# Antibody recognition of a Vibrio glycosyltransferase

The target is a family 52 glycosyltransferase from the Vibrio harveyi group, possibly a single domain of it. The binder is an antibody Fv.

Target sequence: MEKTFLFTQPISDLVTEDGKIELYKEISEKYNITVIKPHPRECTDYTKHFSCLVLDKFIPAEVLISPDDKNVHLYTLNSTSVLNLKEVNDNIQVDLLALDLHDFLTQWKTDKNLK

Starting Fv: VH: EVQLVQSGPELKKPGASVKVSCKASGYTFTDHDLNWVRQAPGQGLEWMGWIVISYSRLTYADDFKGRFVFSLDTSVSTAYLQISSLKAEDTAVYYCEREQPPINWGQGTLVTVSS VL: DIQVTQSPSSLSASVGDRVTITCITSTDVFVLLNWYQQKPGKVPKLLISGAYALQPGVPSRFSGSGSGTDFTLTISSLQPEDVATYYCLQYNDYVATFGQGTKVEIK

Predicted starting complex, target first:
Amino acid sequence: MEKTFLFTQPISDLVTEDGKIELYKEISEKYNITVIKPHPRECTDYTKHFSCLVLDKFIPAEVLISPDDKNVHLYTLNSTSVLNLKEVNDNIQVDLLALDLHDFLTQWKTDKNLK
Amino acid sequence: EVQLVQSGPELKKPGASVKVSCKASGYTFTDHDLNWVRQAPGQGLEWMGWIVISYSRLTYADDFKGRFVFSLDTSVSTAYLQISSLKAEDTAVYYCEREQPPINWGQGTLVTVSS
Amino acid sequence: DIQVTQSPSSLSASVGDRVTITCITSTDVFVLLNWYQQKPGKVPKLLISGAYALQPGVPSRFSGSGSGTDFTLTISSLQPEDVATYYCLQYNDYVATFGQGTKVEIK
Repeated sequence: MEKTFLFTQPISDLVTEDGKIELYKEISEKYNITVIKPHPRECTDYTKHFSCLVLDKFIPAEVLISPDDKNVHLYTLNSTSVLNLKEVNDNIQVDLLALDLHDFLTQWKTDKNLK
Repeated sequence: EVQLVQSGPELKKPGASVKVSCKASGYTFTDHDLNWVRQAPGQGLEWMGWIVISYSRLTYADDFKGRFVFSLDTSVSTAYLQISSLKAEDTAVYYCEREQPPINWGQGTLVTVSS
Repeated sequence: DIQVTQSPSSLSASVGDRVTITCITSTDVFVLLNWYQQKPGKVPKLLISGAYALQPGVPSRFSGSGSGTDFTLTISSLQPEDVATYYCLQYNDYVATFGQGTKVEIK
């Protein structure tokens, strides 16, 4: 069974709470996210917006991944702590969706306003 | 409107205890986190710790593990800071602060510990 | 705990000058860094959240930049009402950390 994680980040100050939810819904649909791991500093109730599994925000990332898991894919905007999980298990694939977070979010906001 | 109203100033002798209150209004108390912040006279801000109210989770900065105790009474939307075995160096203004935006500060509580 | 080094500890500048204050964190904190202004005898006031987001009512001469470990608060044209002490706060970890503060004065 494929495990596809979205590790969210507290970006509501940059895009608003509604904007954050919209962005993460677009990401969830595009990458078929099956599990959301909220950041400890967030207060967002993702269960109100998503039907996939939403984990407790205080679960440490390193306990989410079994050494026996072969098909684990992690997505995040640009969290380097998520990148560090590759050092623990070579079978984990990690994708950073934003090379420069500020530029990424600025462009995303511009694209939404043009619609 | 979000408001955090703190208890009044305290004058204490060394060895005594003090309990500072922080009453929240204008939002659902359990939906947001609170910080406690200390500022000694003429000094900078010090983060003391964090209360994740929905989880009843208390986190203390290293320098505040011991004589400093956070507690809650959710029935009256109030957080408390208790300081035992007061020392002269505990003389400071103590602030409560709502962590997630919009960030709001209490007015501060001056605790003076003097011989 | 994550260490935060704020510099300078104080500065004195003329009205109209560009003022730059920096915070450096011991580890990557993403954009989870706030800037606060505290005027003498007042409670701290949030200026910028998430490294970049200017708070409502804060003059546009204030701006924030940076990500990861290096962060900057800029006042493009210092005004008399900007005399204050400025603090950064990182909050990416389970604990948060204030910088030491920067006292800004007018010459």

The site combines target loop residues P10, H39 to C43 and D56 to F58 with helical residues including D13, L14, T80, L101 and H102. Binder residues carry the prefix VH or VL, target residues carry none, and each chain is numbered sequentially. All structures, and the binding outcomes judged from them, are computed rather than measured.

Each design mutates the reference, the best design so far, which is initially the starting Fv.

## Design 1: VH D33Y

With VH D33Y, the Fv is less likely to bind, by the model. The original CDR-H1 aspartate only grazes C43 and K57, and the mutant cannot be placed reliably on the target. Added bulk or lost negative charge near K57 may be responsible.

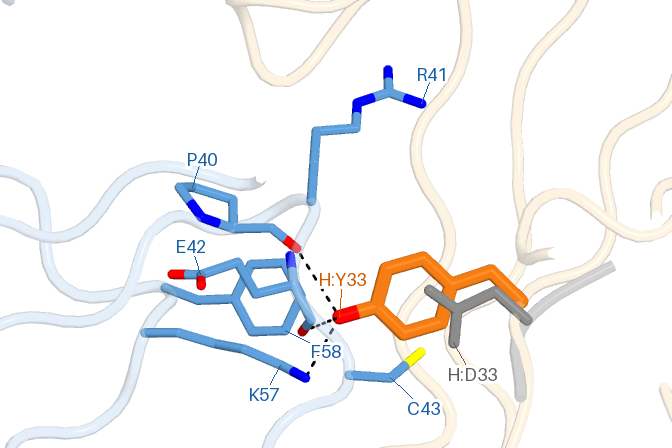
VH D33Y beside R41, C43 and K57, with the old side chain gray, the new one orange and target residues blue. Dashes in these pictures mark polar contacts in a single prediction; the description keeps to bonds found in a majority of the models.

## Design 2: VH Y55F, VH P101F and VL D28E

Together, VH Y55F, VH P101F and VL D28E are predicted to be strongly deleterious. In the reference, VH Y55 hydrogen-bonds to D56 and lies against D56, K57 and F58, VH P101 rests on D13, and VL D28 hydrogen-bonds to T80. The mutations remove a hydroxyl, replace a compact proline and lengthen an acid. No dependable binding mode emerges, and their effects cannot be separated.

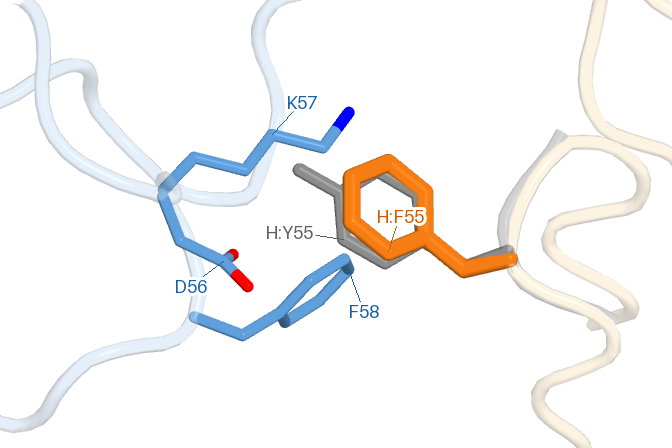
VH Y55F with D56, K57 and F58.

## Design 3: VL F30H

VL F30H is predicted to be neutral, so the reference stands. The CDR-L1 phenylalanine contacts Q9, N78 and L101, whereas histidine settles against S79. Elsewhere, the hydrogen bond from VH Y55 to D56 disappears. The phenylalanine's particular contacts appear replaceable.

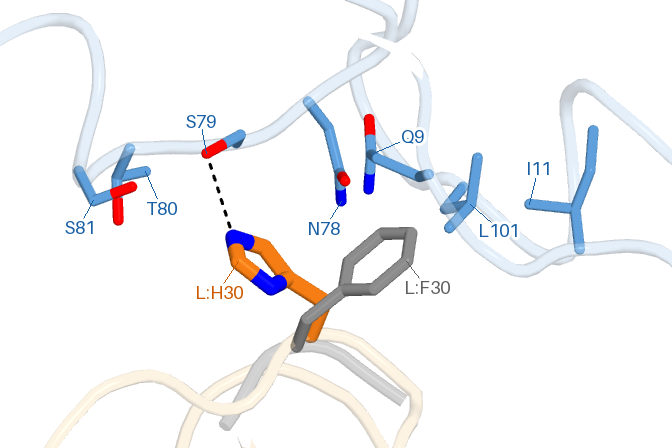
VL F30H among Q9, N78, S79 and L101.

## Design 4: VH Y55K

The modelled interface deteriorates sharply with VH Y55K. Tyrosine offers a ring to the D56 to F58 loop and a hydrogen bond to D56, while the lysine mutant has no trustworthy placement. Although lysine could in principle pair with D56, a flexible cation seems a poor substitute for the ring, especially beside K57.

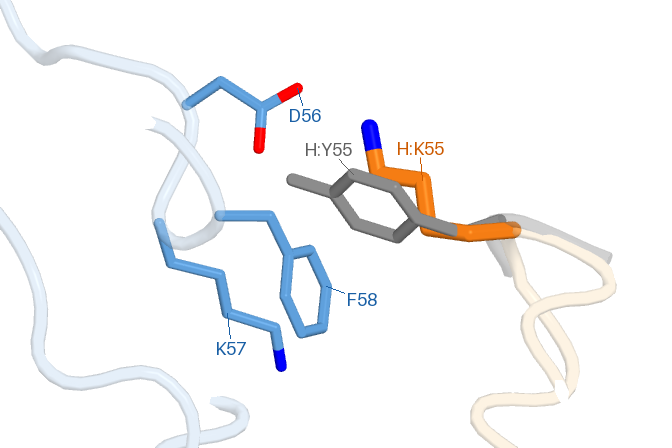
VH Y55K with D56, K57 and F58.

## Design 5: VH W50G, VL S49K and VL Y91H

The combination of VH W50G, VL S49K and VL Y91H is much less likely to bind, by the model. Beforehand, VH W50 covers P40, R41 and F58, the framework residue VL S49 hydrogen-bonds to D13, and VL Y91 meets R41 through packing and a backbone hydrogen bond. Afterwards, the binding geometry is uncertain. Removing the indole or crowding D13 could each be costly, but neither is tested alone here.

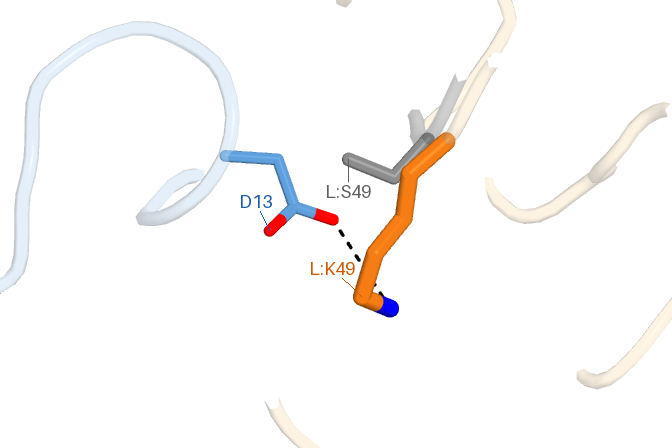
VL S49K next to D13.

## Design 6: VH Y55E, VL L32H and VL V95D

VH Y55E, VL L32H and VL V95D are jointly predicted to be deleterious. VL H32 retains the contact with P10, and VL D95 the backbone hydrogen bond to R41. VH E55, however, trades the tyrosine's interactions for a negative charge near D56, a plausible liability. A new salt bridge from VH D33 to K57 and a hydrogen bond from VL D93 to H39 do not compensate.

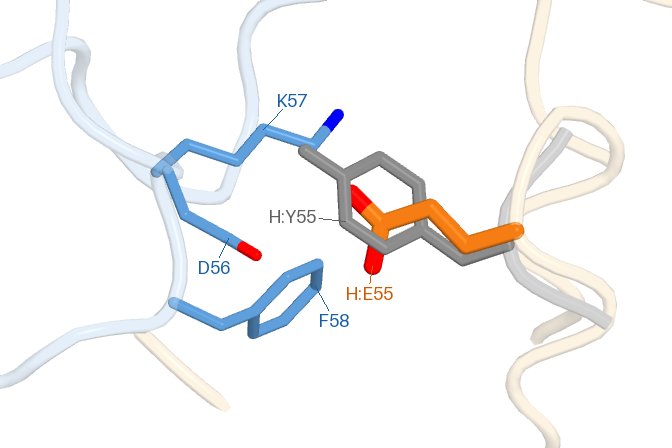
VH Y55E with D56, K57 and F58.

## Design 7: VL L32A

On mutation VL L32A, the modelled interface deteriorates. The CDR-L1 leucine sits against P10, whereas alanine makes no lasting contact with the target. A methyl group is probably too short to reach the nonpolar proline ring.

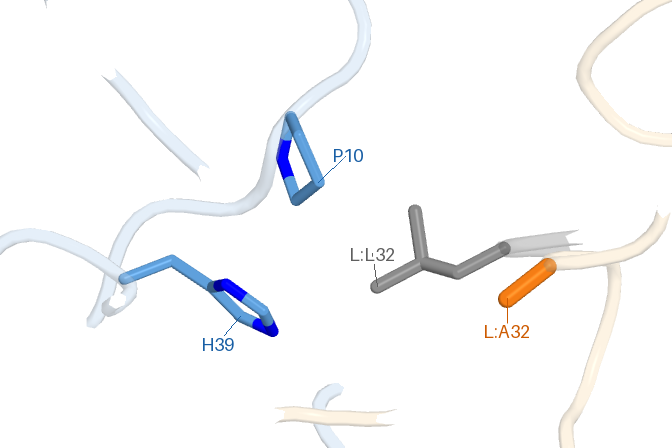
VL L32A near P10 and H39.

## Design 8: VL L32K

VL L32K is predicted to be strongly deleterious. With lysine replacing the leucine that contacts P10, no convincing complex is obtained. Lysine has the reach that alanine lacks but carries a charge, suggesting that this position needs both size and nonpolar character.

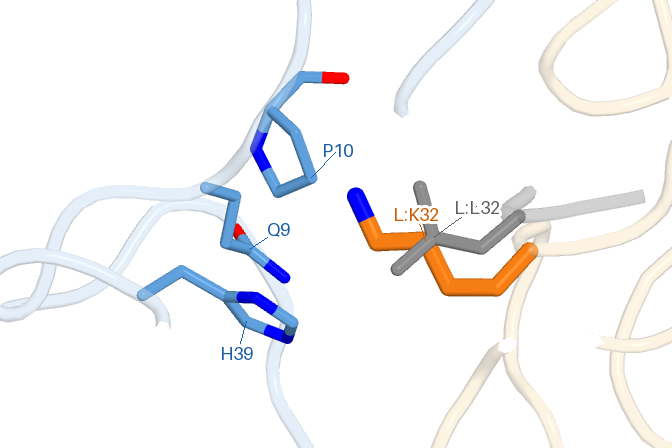
VL L32K superimposed on the reference pose, near Q9, P10 and H39.

## Design 9: VL Y52F, VL D93Y and VL Y94E

With VL Y52F, VL D93Y and VL Y94E, the modelled interface improves, and all three enter the reference. In CDR-L2, VL F52 keeps the contact with target H102 and adds L14, a natural partner for a more hydrophobic ring. Both CDR-L3 positions preserve their backbone hydrogen bonds to R41, and VL E94 still lies against F58 but leaves P40.

Elsewhere, VL N92 gains a backbone hydrogen bond to H39, VL Y91 loses its own to R41, and packing lapses between VH W50 and F58 and between VL A53 and D13. No single mutation can be credited.

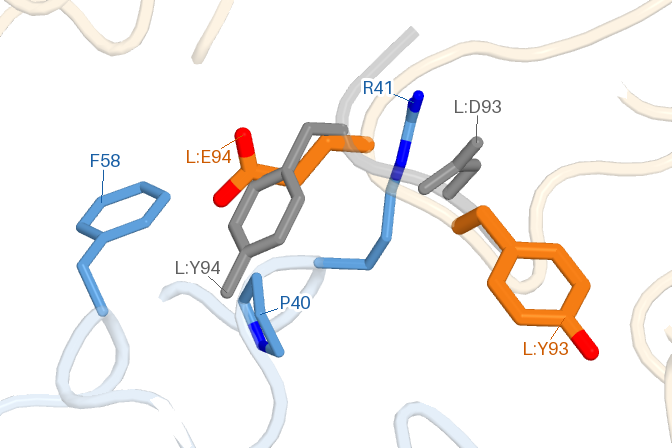
VL Y94E and VL D93Y with P40, R41 and F58.

## Design 10: VL D28H

VL D28H makes the Fv far less likely to bind, by the model. In the current reference, this CDR-L1 aspartate fits against T80. Histidine hardly reaches it, although VL Y91 recovers its backbone hydrogen bond to R41. A small or acidic side chain may be preferred, but the contacts do not explain so large an effect.

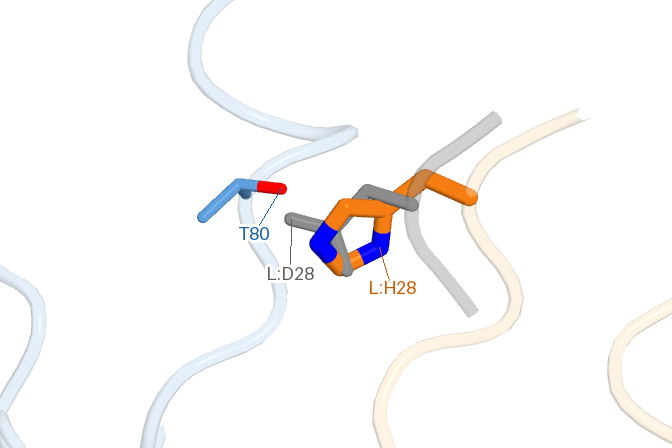
VL D28H next to T80.

## Design 11: VH P102H, VL F30G and VL A96L

The set VH P102H, VL F30G and VL A96L is predicted to be beneficial and is carried forward. In CDR-H3, VH H102 forms a backbone hydrogen bond with D13, where proline has no persistent contact. In CDR-L3, VL L96 presses against R41, which alanine only skims. VL G30 gives up the contacts with Q9, N78 and L101.

In addition, VH D33 now meets C43 and forms a salt bridge with K57, VH N35 hydrogen-bonds to R41, and VH P101 leaves D13. Closer enclosure of R41 may contribute, though the gain belongs to the whole set.

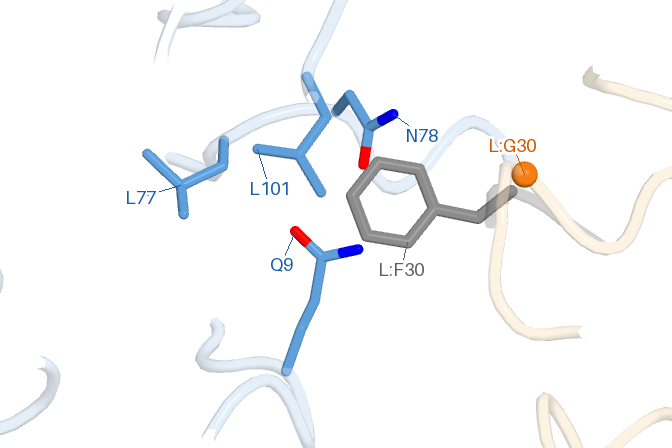
VL F30G with Q9, L77, N78 and L101.

## Design 12: VH I103P

VH I103P improves the modelled interface and joins the reference. Both isoleucine and proline are marginal to D13, so the benefit seems indirect. VH H102 gains packing and a hydrogen bond with D13, and VL S49 also bonds to it, while VH E99 loses packing against R41. Proline may restrain CDR-H3 in a shape that suits D13.

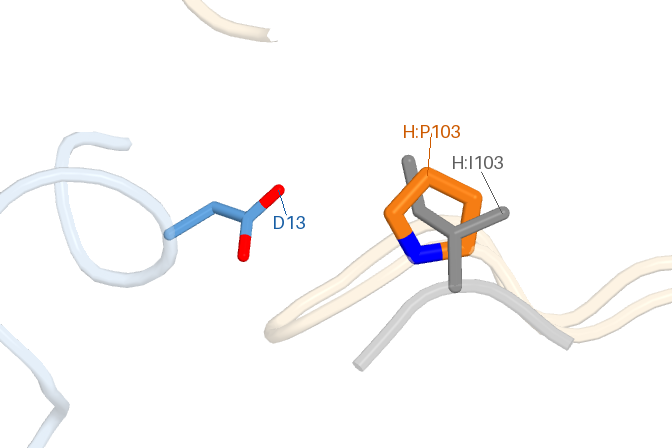
VH I103P near D13.

## Design 13: VL Y93R

VL Y93R leaves the modelled interface essentially as good as before and is not retained. The tyrosine now only brushes H39 and R41. Arginine makes a backbone hydrogen bond to R41, while VH D33 loses its contact with C43, and these changes may offset each other.

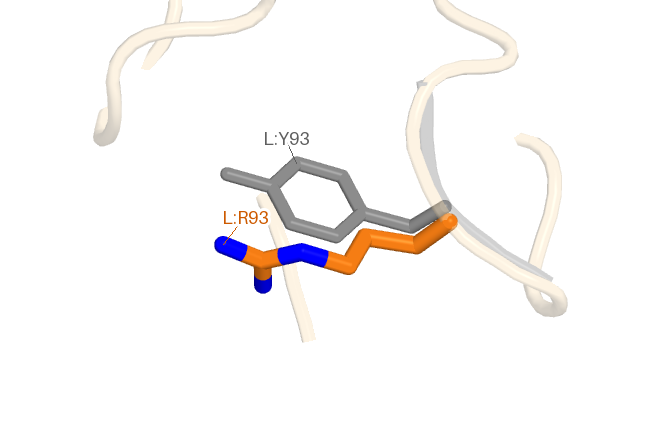
VL Y93R, with no target residue close enough to be drawn.

## Design 14: VL Y93F

VL Y93F is predicted to be neutral, and the reference is unchanged. Either ring lies at the fringe of H39 and R41, so the hydroxyl appears to contribute little.

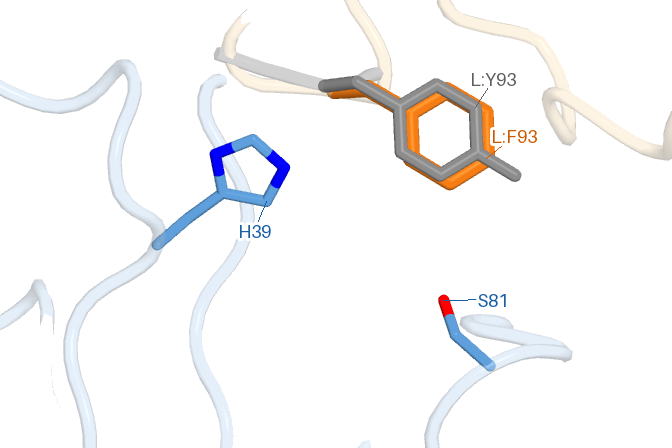
VL Y93F with H39 and S81.

## Design 15: VH H32F, VL Y91E and VL L96V

Under VH H32F, VL Y91E and VL L96V, the modelled interface deteriorates severely. VH F32 engages C43 more closely than histidine does, and VH Q100 gains contact with C43 as VH D33 loses it. VL V96 still meets R41. VL E91 forfeits the tyrosine's packing against P10 and scarcely touches H39 and R41. That loss is a plausible cause, but it is not isolated.

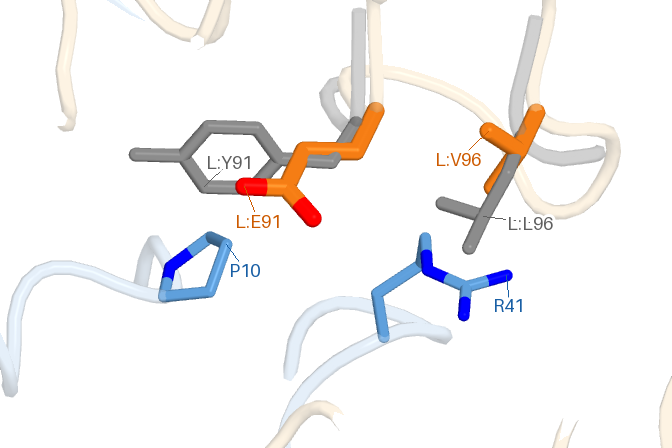
VL Y91E and VL L96V with P10 and R41.

## Design 16: VH W50V

The VH W50V mutant is much less likely to bind, by the model. The CDR-H2 tryptophan spans R41 and F58, whereas valine makes only glancing contact with R41. A broad aromatic face suits both arginine and phenylalanine, and valine is probably too small to bridge their loops.

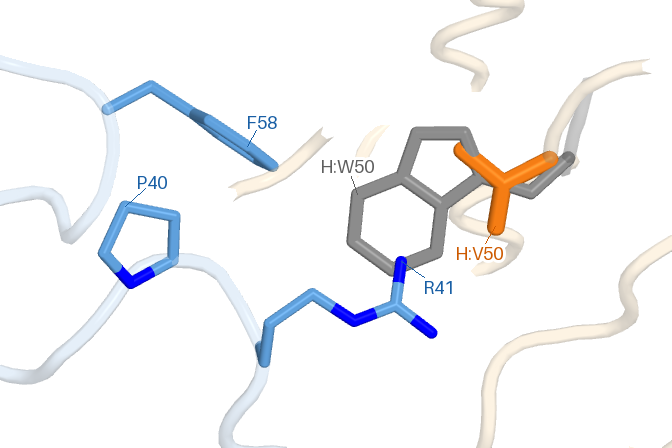
VH W50V with P40, R41 and F58.

## The resulting Fv

Design 12 is the best overall and is predicted to be far more likely to bind than the starting Fv. It carries VH P102H and VH I103P with VL F30G, VL Y52F, VL D93Y, VL Y94E and VL A96L.

Final Fv: VH: EVQLVQSGPELKKPGASVKVSCKASGYTFTDHDLNWVRQAPGQGLEWMGWIVISYSRLTYADDFKGRFVFSLDTSVSTAYLQISSLKAEDTAVYYCEREQPHPNWGQGTLVTVSS VL: DIQVTQSPSSLSASVGDRVTITCITSTDVGVLLNWYQQKPGKVPKLLISGAFALQPGVPSRFSGSGSGTDFTLTISSLQPEDVATYYCLQYNYEVLTFGQGTKVEIK

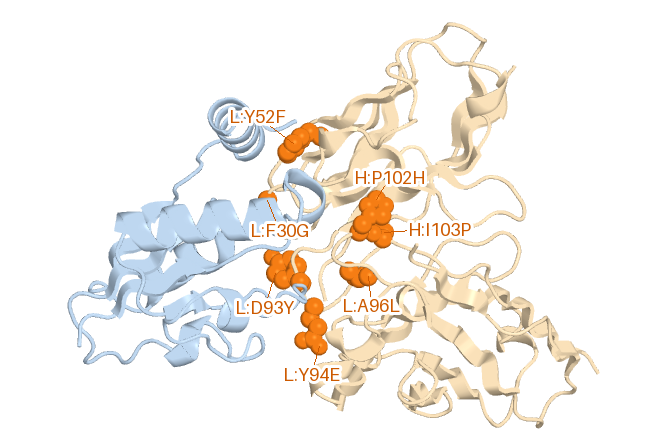
The final complex, with the target pale blue, the binder pale orange and side chains that differ from the start as orange spheres.

## What the target asks of a binder

The predictions favor enclosing R41 with a large aromatic at VH W50, a salt bridge from VH E99, a hydrogen bond from VH N35, nonpolar packing from VL L96 and a backbone bond from VL E94. Along the D56 to F58 loop, they favor tyrosine at VH 55 and a small acid at VH 33 facing K57.

P10 is best matched by the hydrophobic surfaces of VL L32 and VL Y91, and L14 by VL F52. D13 takes hydrogen bonds from VH H102 and VL S49, apparently helped by VH P103. Several of these preferences rest on contacts or combined mutations alone. VL 30 and VL 93 appear tolerant.

The predictions disfavor shrinking VH W50, charging VH Y55, shortening or charging VL L32, and replacing the aspartates at VH 33 or VL 28 with rings.